Designing a minibinder against a bacterial stress-response A/B barrel protein

The surface this binder covered was mostly one exposed helical stretch of the target, a bacterial stress-response A/B barrel domain-containing protein, plus a little neighboring loop. Small side chains sat there among longer polar and charged ones.

The target sequence: MSIRHIVLWKLAADDADTRALHAEQIADKLLALREVVTEIDHIEVGRNVVNPQSNWDVALVSEFADAAALERYQVHPAHQEVAAFVRSVVAERSCVDYPF

The starting binder, 94 residues long: SEEEKKEELRELALEKAEKDDPERAIAYLFILADYFPMSQKVFQKFYYLAMAIKDRDTELARKLYEELKDKIDPFMAEVLKEVIEIVEENKKKQ

This is the structural model for those sequences.
């Protein structure tokens, strides 16, 4: 049963230029995982462009063949390094994993 | 148990460092870090310390460790110190 992995982040920085840089870095680093982590069936990263006062900043939408594939992705060294970078620049994280 | 998991992750990180594989060693350090609360600012410094370990830049790693050690859980601080020492020793053998 395929799993869709969705993560939302709120950036920690207040400065508009720093927020834009961090959003770009998150997107670039996550999308680069496509080349290294074979478990990823689909990956996209989007930045919020409406209602900035109420909406969070960055979204990941990704897909995996099953829960075991998602687990292998999560413990992969390349992902751990990217996840650590993201954690170093975000204030909040929310996540939903659901079958489709 | 949670305590057994922390010790297992410590052993894995040290093992990878001993085998001169700092990239995998820091992956285990990142997993281990999930067990200890850190503010975003503290975690950012931990992230740069881990990157220094990955690059075998032990002078930078030591500098960041000195700034960080009193701001994180003592268990995490000890593991970081042990990994840095192993990487330093590996560099002397090369």
């Amino acid at each position: 049963m395929s799993i869709r992995h969705i993560v939302l982040w709120k950036l920690a920085a207040d400065d508009a230029d720093t927020r834009a840089l961090h959003a770009e870095q998150i997107a670039d680093k996550l999308l680069a995982l496509r080349e290294v982590v074979t478990e990823i069936d689909h990956i996209e990263v989007g930045r919020n462009v409406v209602n900035p006062q109420s909406n969070w900043d960055v979204a990941l939408v990704s897909e995996f063949a099953d829960a075991a594939a998602l687990e292998r992705y999560q413990v992969h060294p390349a992902h751990q390094e990217v996840a650590a970078f993201v954690r170093s620049v975000v204030a909040e994280r929310s996540c939903v994993d659901y079958p489709f | 148990s949670e305590e057994e998991k922390k010790e297992e992750l410590r052993e894995l990180a040290l093992e990878k460092a001993e085998k001169d594989d700092p990239e995998r060693a820091i992956a285990y350090l990142f997993i281990l870090a999930d067990y200890f609360p850190m503010s975003q600012k503290v975690f950012q410094k931990f992230y740069y310390l881990a990157m220094a370990i990955k690059d075998r830049d032990t002078e930078l790693a030591r500098k960041l460790y000195e700034e960080l050690k009193d701001k994180i859980d003592p268990f995490m601080a000890e593991v970081l110190k042990e990994v840095i020492e192993i990487v330093e020793e590996n560099k002397k053998k090369q």

The binder's second and third helices lay against the target from Pro77 to Ser88, with the third also reaching target Ala12. All structures and binding effects described here, however plausible, were computed rather than measured. Each mutant was made from the best design so far, the current lead, and compared with it.

Mutant 1. Computationally, the binder carrying phenylalanine 30 to tyrosine, glutamine 44 to leucine and methionine 51 to lysine bound far less favorably than the starting design. Phe30 had rested against target Glu81 and Ala84, Gln44 had hydrogen-bonded to the backbone of target Ser88, and Met51 had touched Glu81. Leucine's side chain cannot form that hydrogen bond, but the mutant could not be placed reliably on the target, and no single change could be blamed.

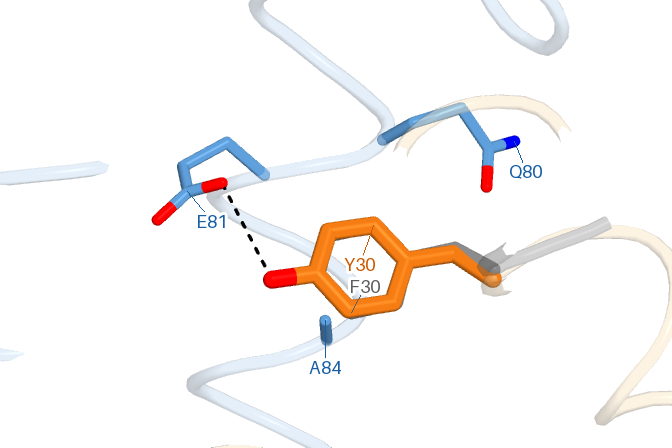
Phenylalanine 30 to tyrosine, with the old side chain in gray, the new one in orange, and target Gln80, Glu81 and Ala84 in blue. Dashes in these pictures mark polar contacts in a single prediction; the text goes by what most predictions agree on, which may be fewer bonds.

Mutant 2. The predicted effect of isoleucine 31 to methionine in the binder was stronger binding. On the second helix, Ile31 had met target Gln80, and methionine kept that contact while also reaching Val75. Its longer, unbranched side chain probably let it cover more of this edge of the site. This mutant became the current lead.

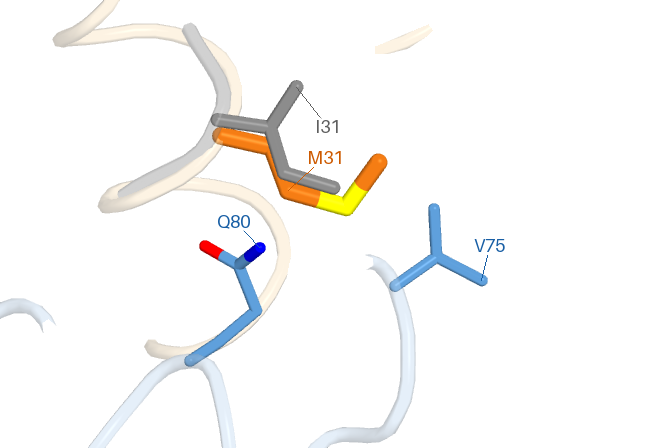
Isoleucine 31 to methionine, beside target Val75 and Gln80.

Mutant 3. Our model estimated that arginine 24 to isoleucine, methionine 31 back to isoleucine and tyrosine 47 to arginine greatly diminished binding. Arg24 had only grazed target Pro77, whereas Tyr47, on the third helix, had lain across target Ala84, Phe85 and Ser88. No dependable complex emerged. Trading that ring for a flexible, charged side chain may have added to the cost of undoing Met31.

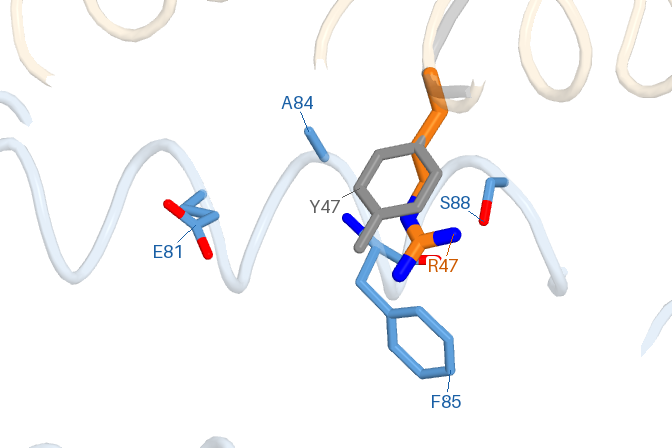
Tyrosine 47 to arginine, overlaid on the earlier design's pose, with target Glu81, Ala84, Phe85 and Ser88.

Mutant 4. The bottom line on isoleucine 26 to tryptophan was much poorer predicted binding. Ile26, on the second helix, had made only glancing contact with target Glu81, and the mutant had no convincing bound arrangement. The bulky double ring may simply have lacked room.

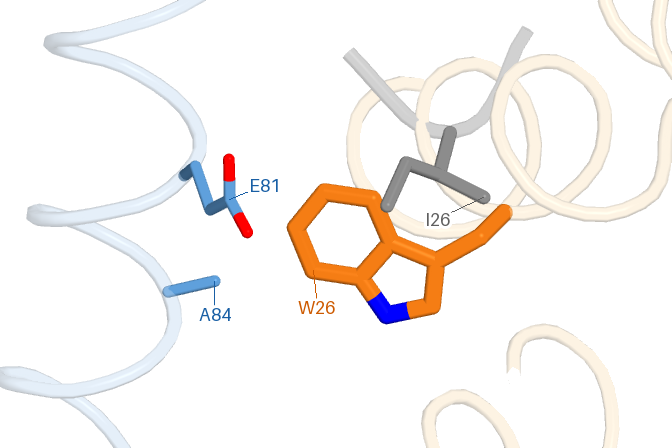
Isoleucine 26 to tryptophan, near target Glu81 and Ala84.

Mutant 5. In the calculations, the binder carrying glutamate 23 to lysine, methionine 31 to arginine and tyrosine 47 to phenylalanine bound much less favorably than the current lead. Glu23 had sat near the like charge of target Glu81, yet lysine found no lasting partner. Arg31 and Phe47 touched the same target residues as their predecessors, while binder Lys54 stopped packing against Glu81. That loss may have mattered, but the contacts did not show which change caused it.

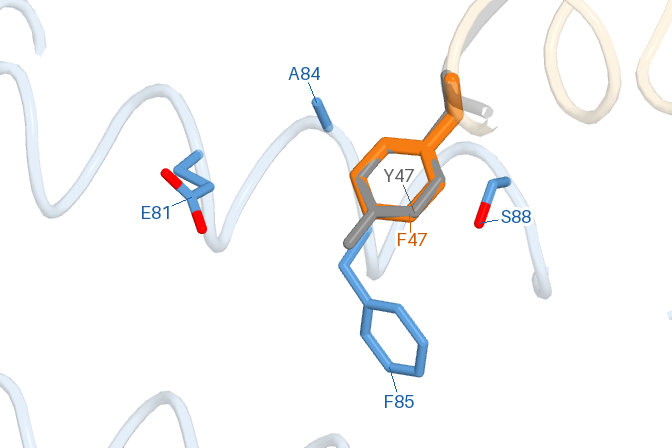
Tyrosine 47 to phenylalanine, with target Glu81, Ala84, Phe85 and Ser88.

Mutant 6. As modelled, lysine 54 to tyrosine in the binder sharply weakened binding. From the third helix, Lys54 had lain against target Glu81 and formed a salt bridge with it, while tyrosine made no stable target contact. This lone change suggested that a long, positively charged side chain was valuable opposite the glutamate.

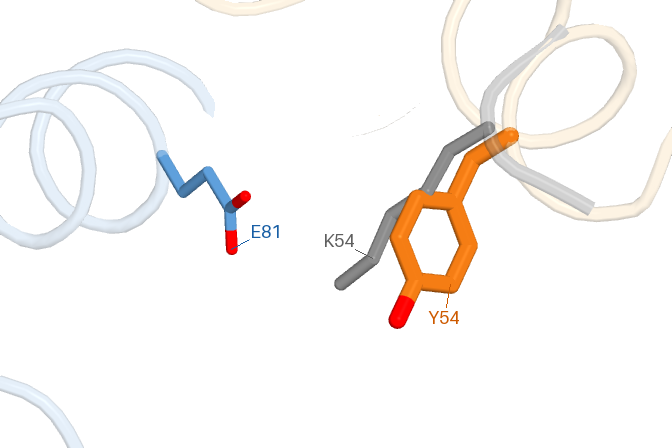
Lysine 54 to tyrosine, with target Glu81.

Mutant 7. Our model estimated that arginine 24 to leucine, glutamine 40 to valine and methionine 51 to tyrosine cut binding severely. Gln40, on the third helix, had touched target Ala12 and hydrogen-bonded to the Ser88 backbone, a bond that valine's side chain cannot supply. Arg24 had skimmed target Pro77, and Met51 had leaned on Glu81. Without a trustworthy structure for the mutant, the cause stayed open.

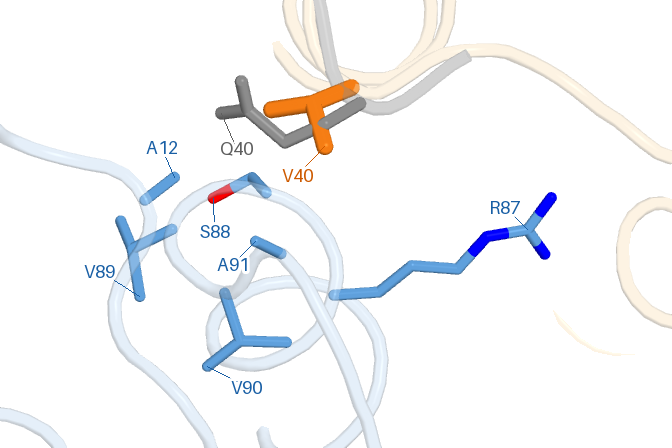
Glutamine 40 to valine, with target Ala12 and the stretch from Arg87 to Ala91.

Mutant 8. For isoleucine 26 to tyrosine, methionine 31 to leucine and glutamine 40 to leucine, the bottom line was far poorer computed binding. Its position on the target was too uncertain to read new contacts. It again put a large ring at position 26 and removed the Gln40 amide, and it replaced the methionine that reached target Val75. Any of these could have contributed.

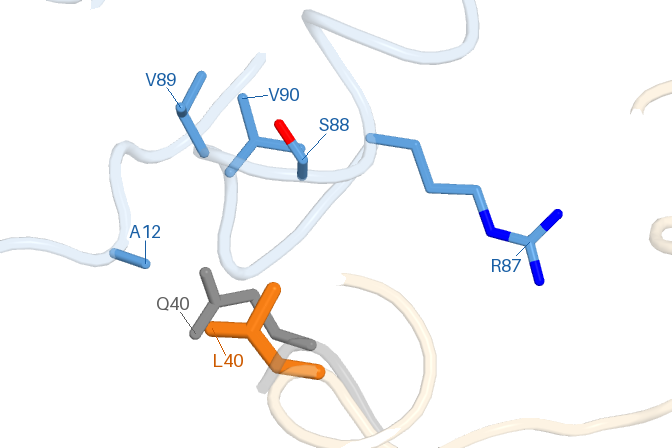
Glutamine 40 to leucine, with target Ala12 and Arg87 through Val90.

Mutant 9. Computationally, the binder carrying lysine 16 to serine, proline 22 to leucine and phenylalanine 36 to leucine bound more favorably than the current lead. Positions 16 and 22, on the first and second helices, had no persistent target contact before or after, and loop position 36 still just brushed target Arg87. Elsewhere, binder Arg24 settled against target Pro77 and binder Ala27 gained contact with Gln80. The benefit therefore looked indirect, perhaps a small adjustment of the second helix. All three changes were carried forward.

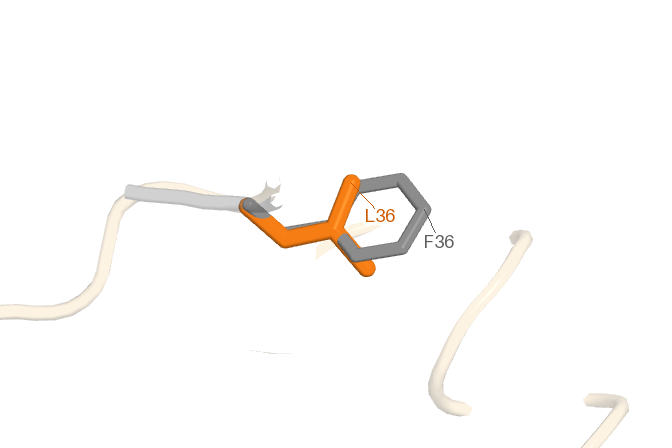
Phenylalanine 36 to leucine, with no target residue close enough to be drawn.

Mutant 10. The predicted effect of arginine 24 to phenylalanine, aspartate 34 to glutamine and leucine 36 to isoleucine was stronger binding. Phe24 kept the contact with target Pro77, and Ile36, like leucine, hardly reached target Arg87. Gln34 gave up the aspartate's salt bridge to Arg87, only grazing that residue and Gln80. Aromatic rings often sit well against proline, which might explain the gain, though no mutant tested this alone. This design became the current lead.

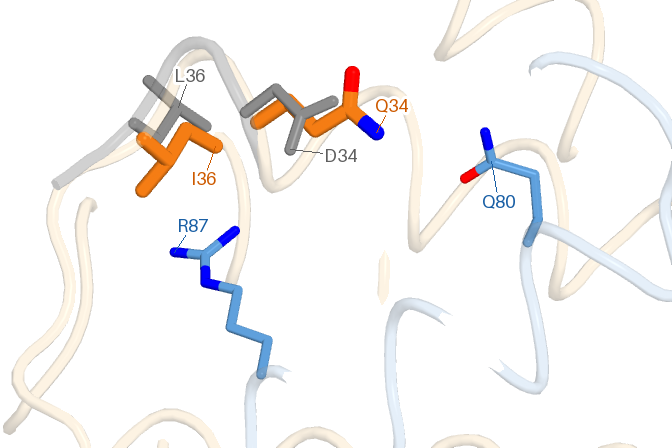
Aspartate 34 to glutamine and leucine 36 to isoleucine, with target Gln80 and Arg87.

Mutant 11. Our model estimated that methionine 51 to alanine diminished binding. Met51 had reached from the third helix to target Glu81, and alanine lost that contact. A glutamate has a nonpolar stem beneath its charge, and the long methionine probably helped by covering it.

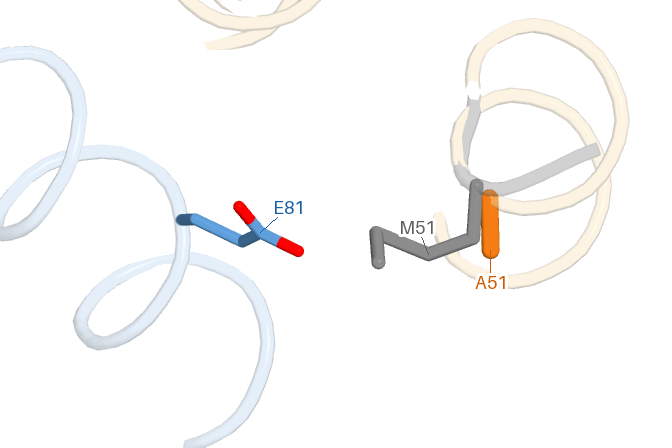
Methionine 51 to alanine, with target Glu81.

Mutant 12. The bottom line on phenylalanine 30 to isoleucine was much poorer predicted binding. The ring on the second helix had covered target Glu81 and Ala84, whereas isoleucine met Gln80 and Ala84. Being hydrophobic was apparently not enough here, and a broad, flat side chain seemed to fit better over the small alanine.

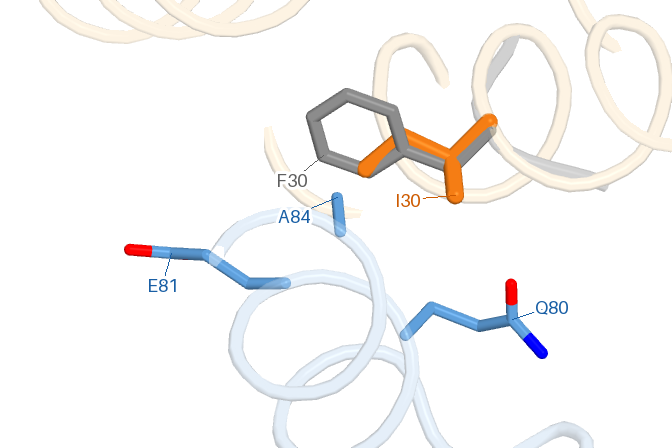
Phenylalanine 30 to isoleucine, with target Gln80, Glu81 and Ala84.

Mutant 13. In the calculations, the binder carrying glutamate 23 to phenylalanine, phenylalanine 43 to tyrosine and tyrosine 47 to arginine bound far less favorably than the current lead. In that lead, Glu23 rested on target Pro77, while Phe43 and Tyr47 together covered target Ala84, Phe85, Arg87 and Ser88. The mutant yielded no reliable complex. Arg47 had also appeared in mutant 3, making it a suspect, but both times it had company.

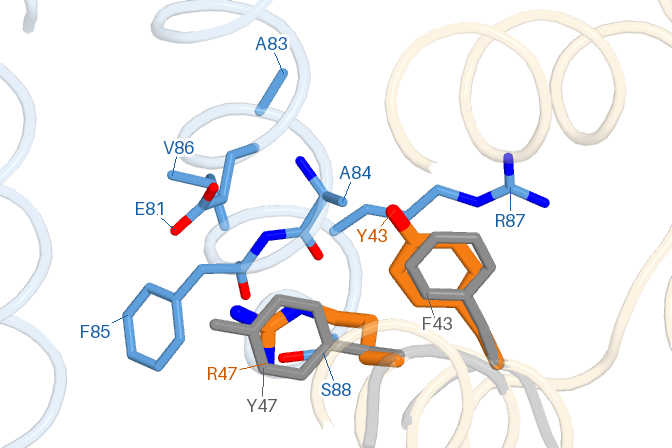
Phenylalanine 43 to tyrosine and tyrosine 47 to arginine, overlaid on the earlier design's pose, with target Glu81 and Ala83 through Ser88.

Mutant 14. As modelled, phenylalanine 24 to tryptophan, glutamine 34 to isoleucine and phenylalanine 43 to glutamine greatly weakened binding. Trp24 still met target Pro77 and Ile34 brushed Arg87, but Gln43 lost the ring's contact with Ala84. Binder Tyr47 also came away from target Ser88, and the backbone of binder Ala33 lost a hydrogen bond to Arg87. New contacts, from binder Ile26 to target Glu81 and from binder Gln40 to the Arg87 backbone, apparently did not compensate.

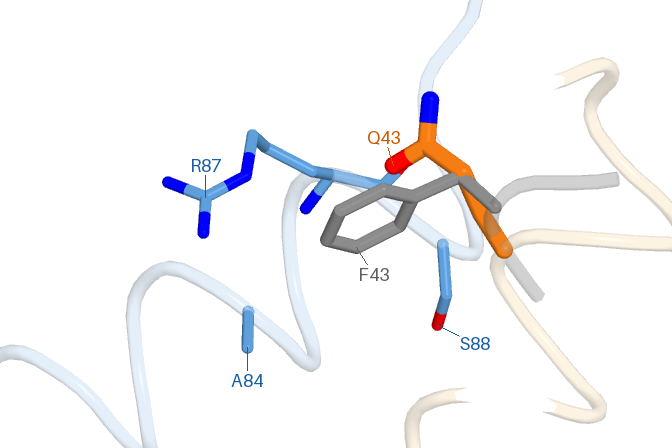
Phenylalanine 43 to glutamine, with target Ala84, Arg87 and Ser88.

Mutant 15. Our model estimated that changing methionine 38, glutamine 44 and methionine 51 each to tyrosine reduced binding drastically. Met38, in a loop, had scarcely met target Arg87, while Gln44 had bonded to the Ser88 backbone and Met51 had covered Glu81. Three added rings may have crowded the interface, but the modelled complex was too doubtful to confirm it.

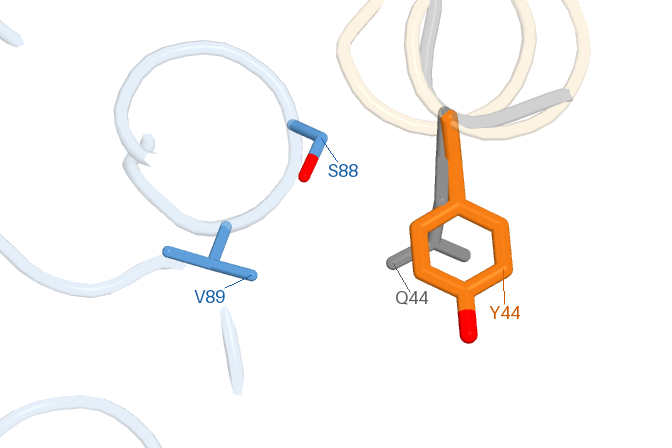
Glutamine 44 to tyrosine, with target Ser88 and Val89.

Mutant 16. For phenylalanine 43 to isoleucine, the bottom line was far poorer computed binding. Ile43, on the third helix, stayed against target Arg87 and Ser88 but lost Ala84, and binder Tyr47 again parted from Ser88. Both losses echoed mutant 14, suggesting that the Phe43 ring both covered the alanine and supported its aromatic neighbor.

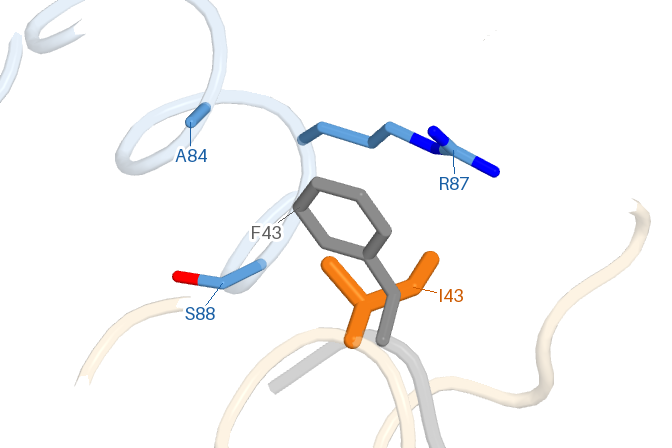
Phenylalanine 43 to isoleucine, with target Ala84, Arg87 and Ser88.

The best design overall was mutant 10, predicted to bind far better than the start. It carried Ser16, Leu22, Phe24, Met31, Gln34 and Ile36.

Its sequence: SEEEKKEELRELALESAEKDDLEFAIAYLFMLAQYIPMSQKVFQKFYYLAMAIKDRDTELARKLYEELKDKIDPFMAEVLKEVIEIVEENKKKQ

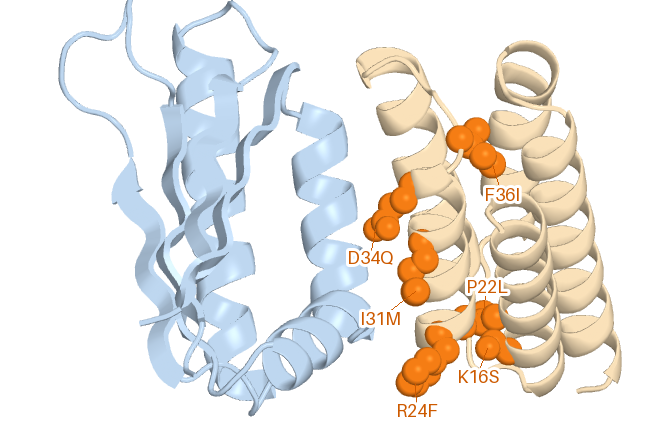
The final complex, with the target in pale blue, the binder in pale orange and the side chains that differ from the start as orange spheres.

For this target, the predictions favored aromatic rings at binder positions 30, 43 and 47, gathered around target Ala84. Single changes supported Phe30 and Phe43, while the case for Tyr47 came only from combinations. Target Glu81 was best met by a long nonpolar side chain at binder position 51 and a positive charge at 54. Toward one end of the site, binder Met31 reached target Val75, and Phe24 and Ala27 covered Pro77. At the other, binder Gln40 and Gln44 bonded to the target Ser88 backbone, though neither was tested alone.

The predictions argued against trading the central rings for smaller or charged side chains, shortening Met51, removing the charge at 54 or putting a large ring at 26. They did not demand every salt bridge, since the one to target Arg87 was lost in a mutant whose predicted binding improved.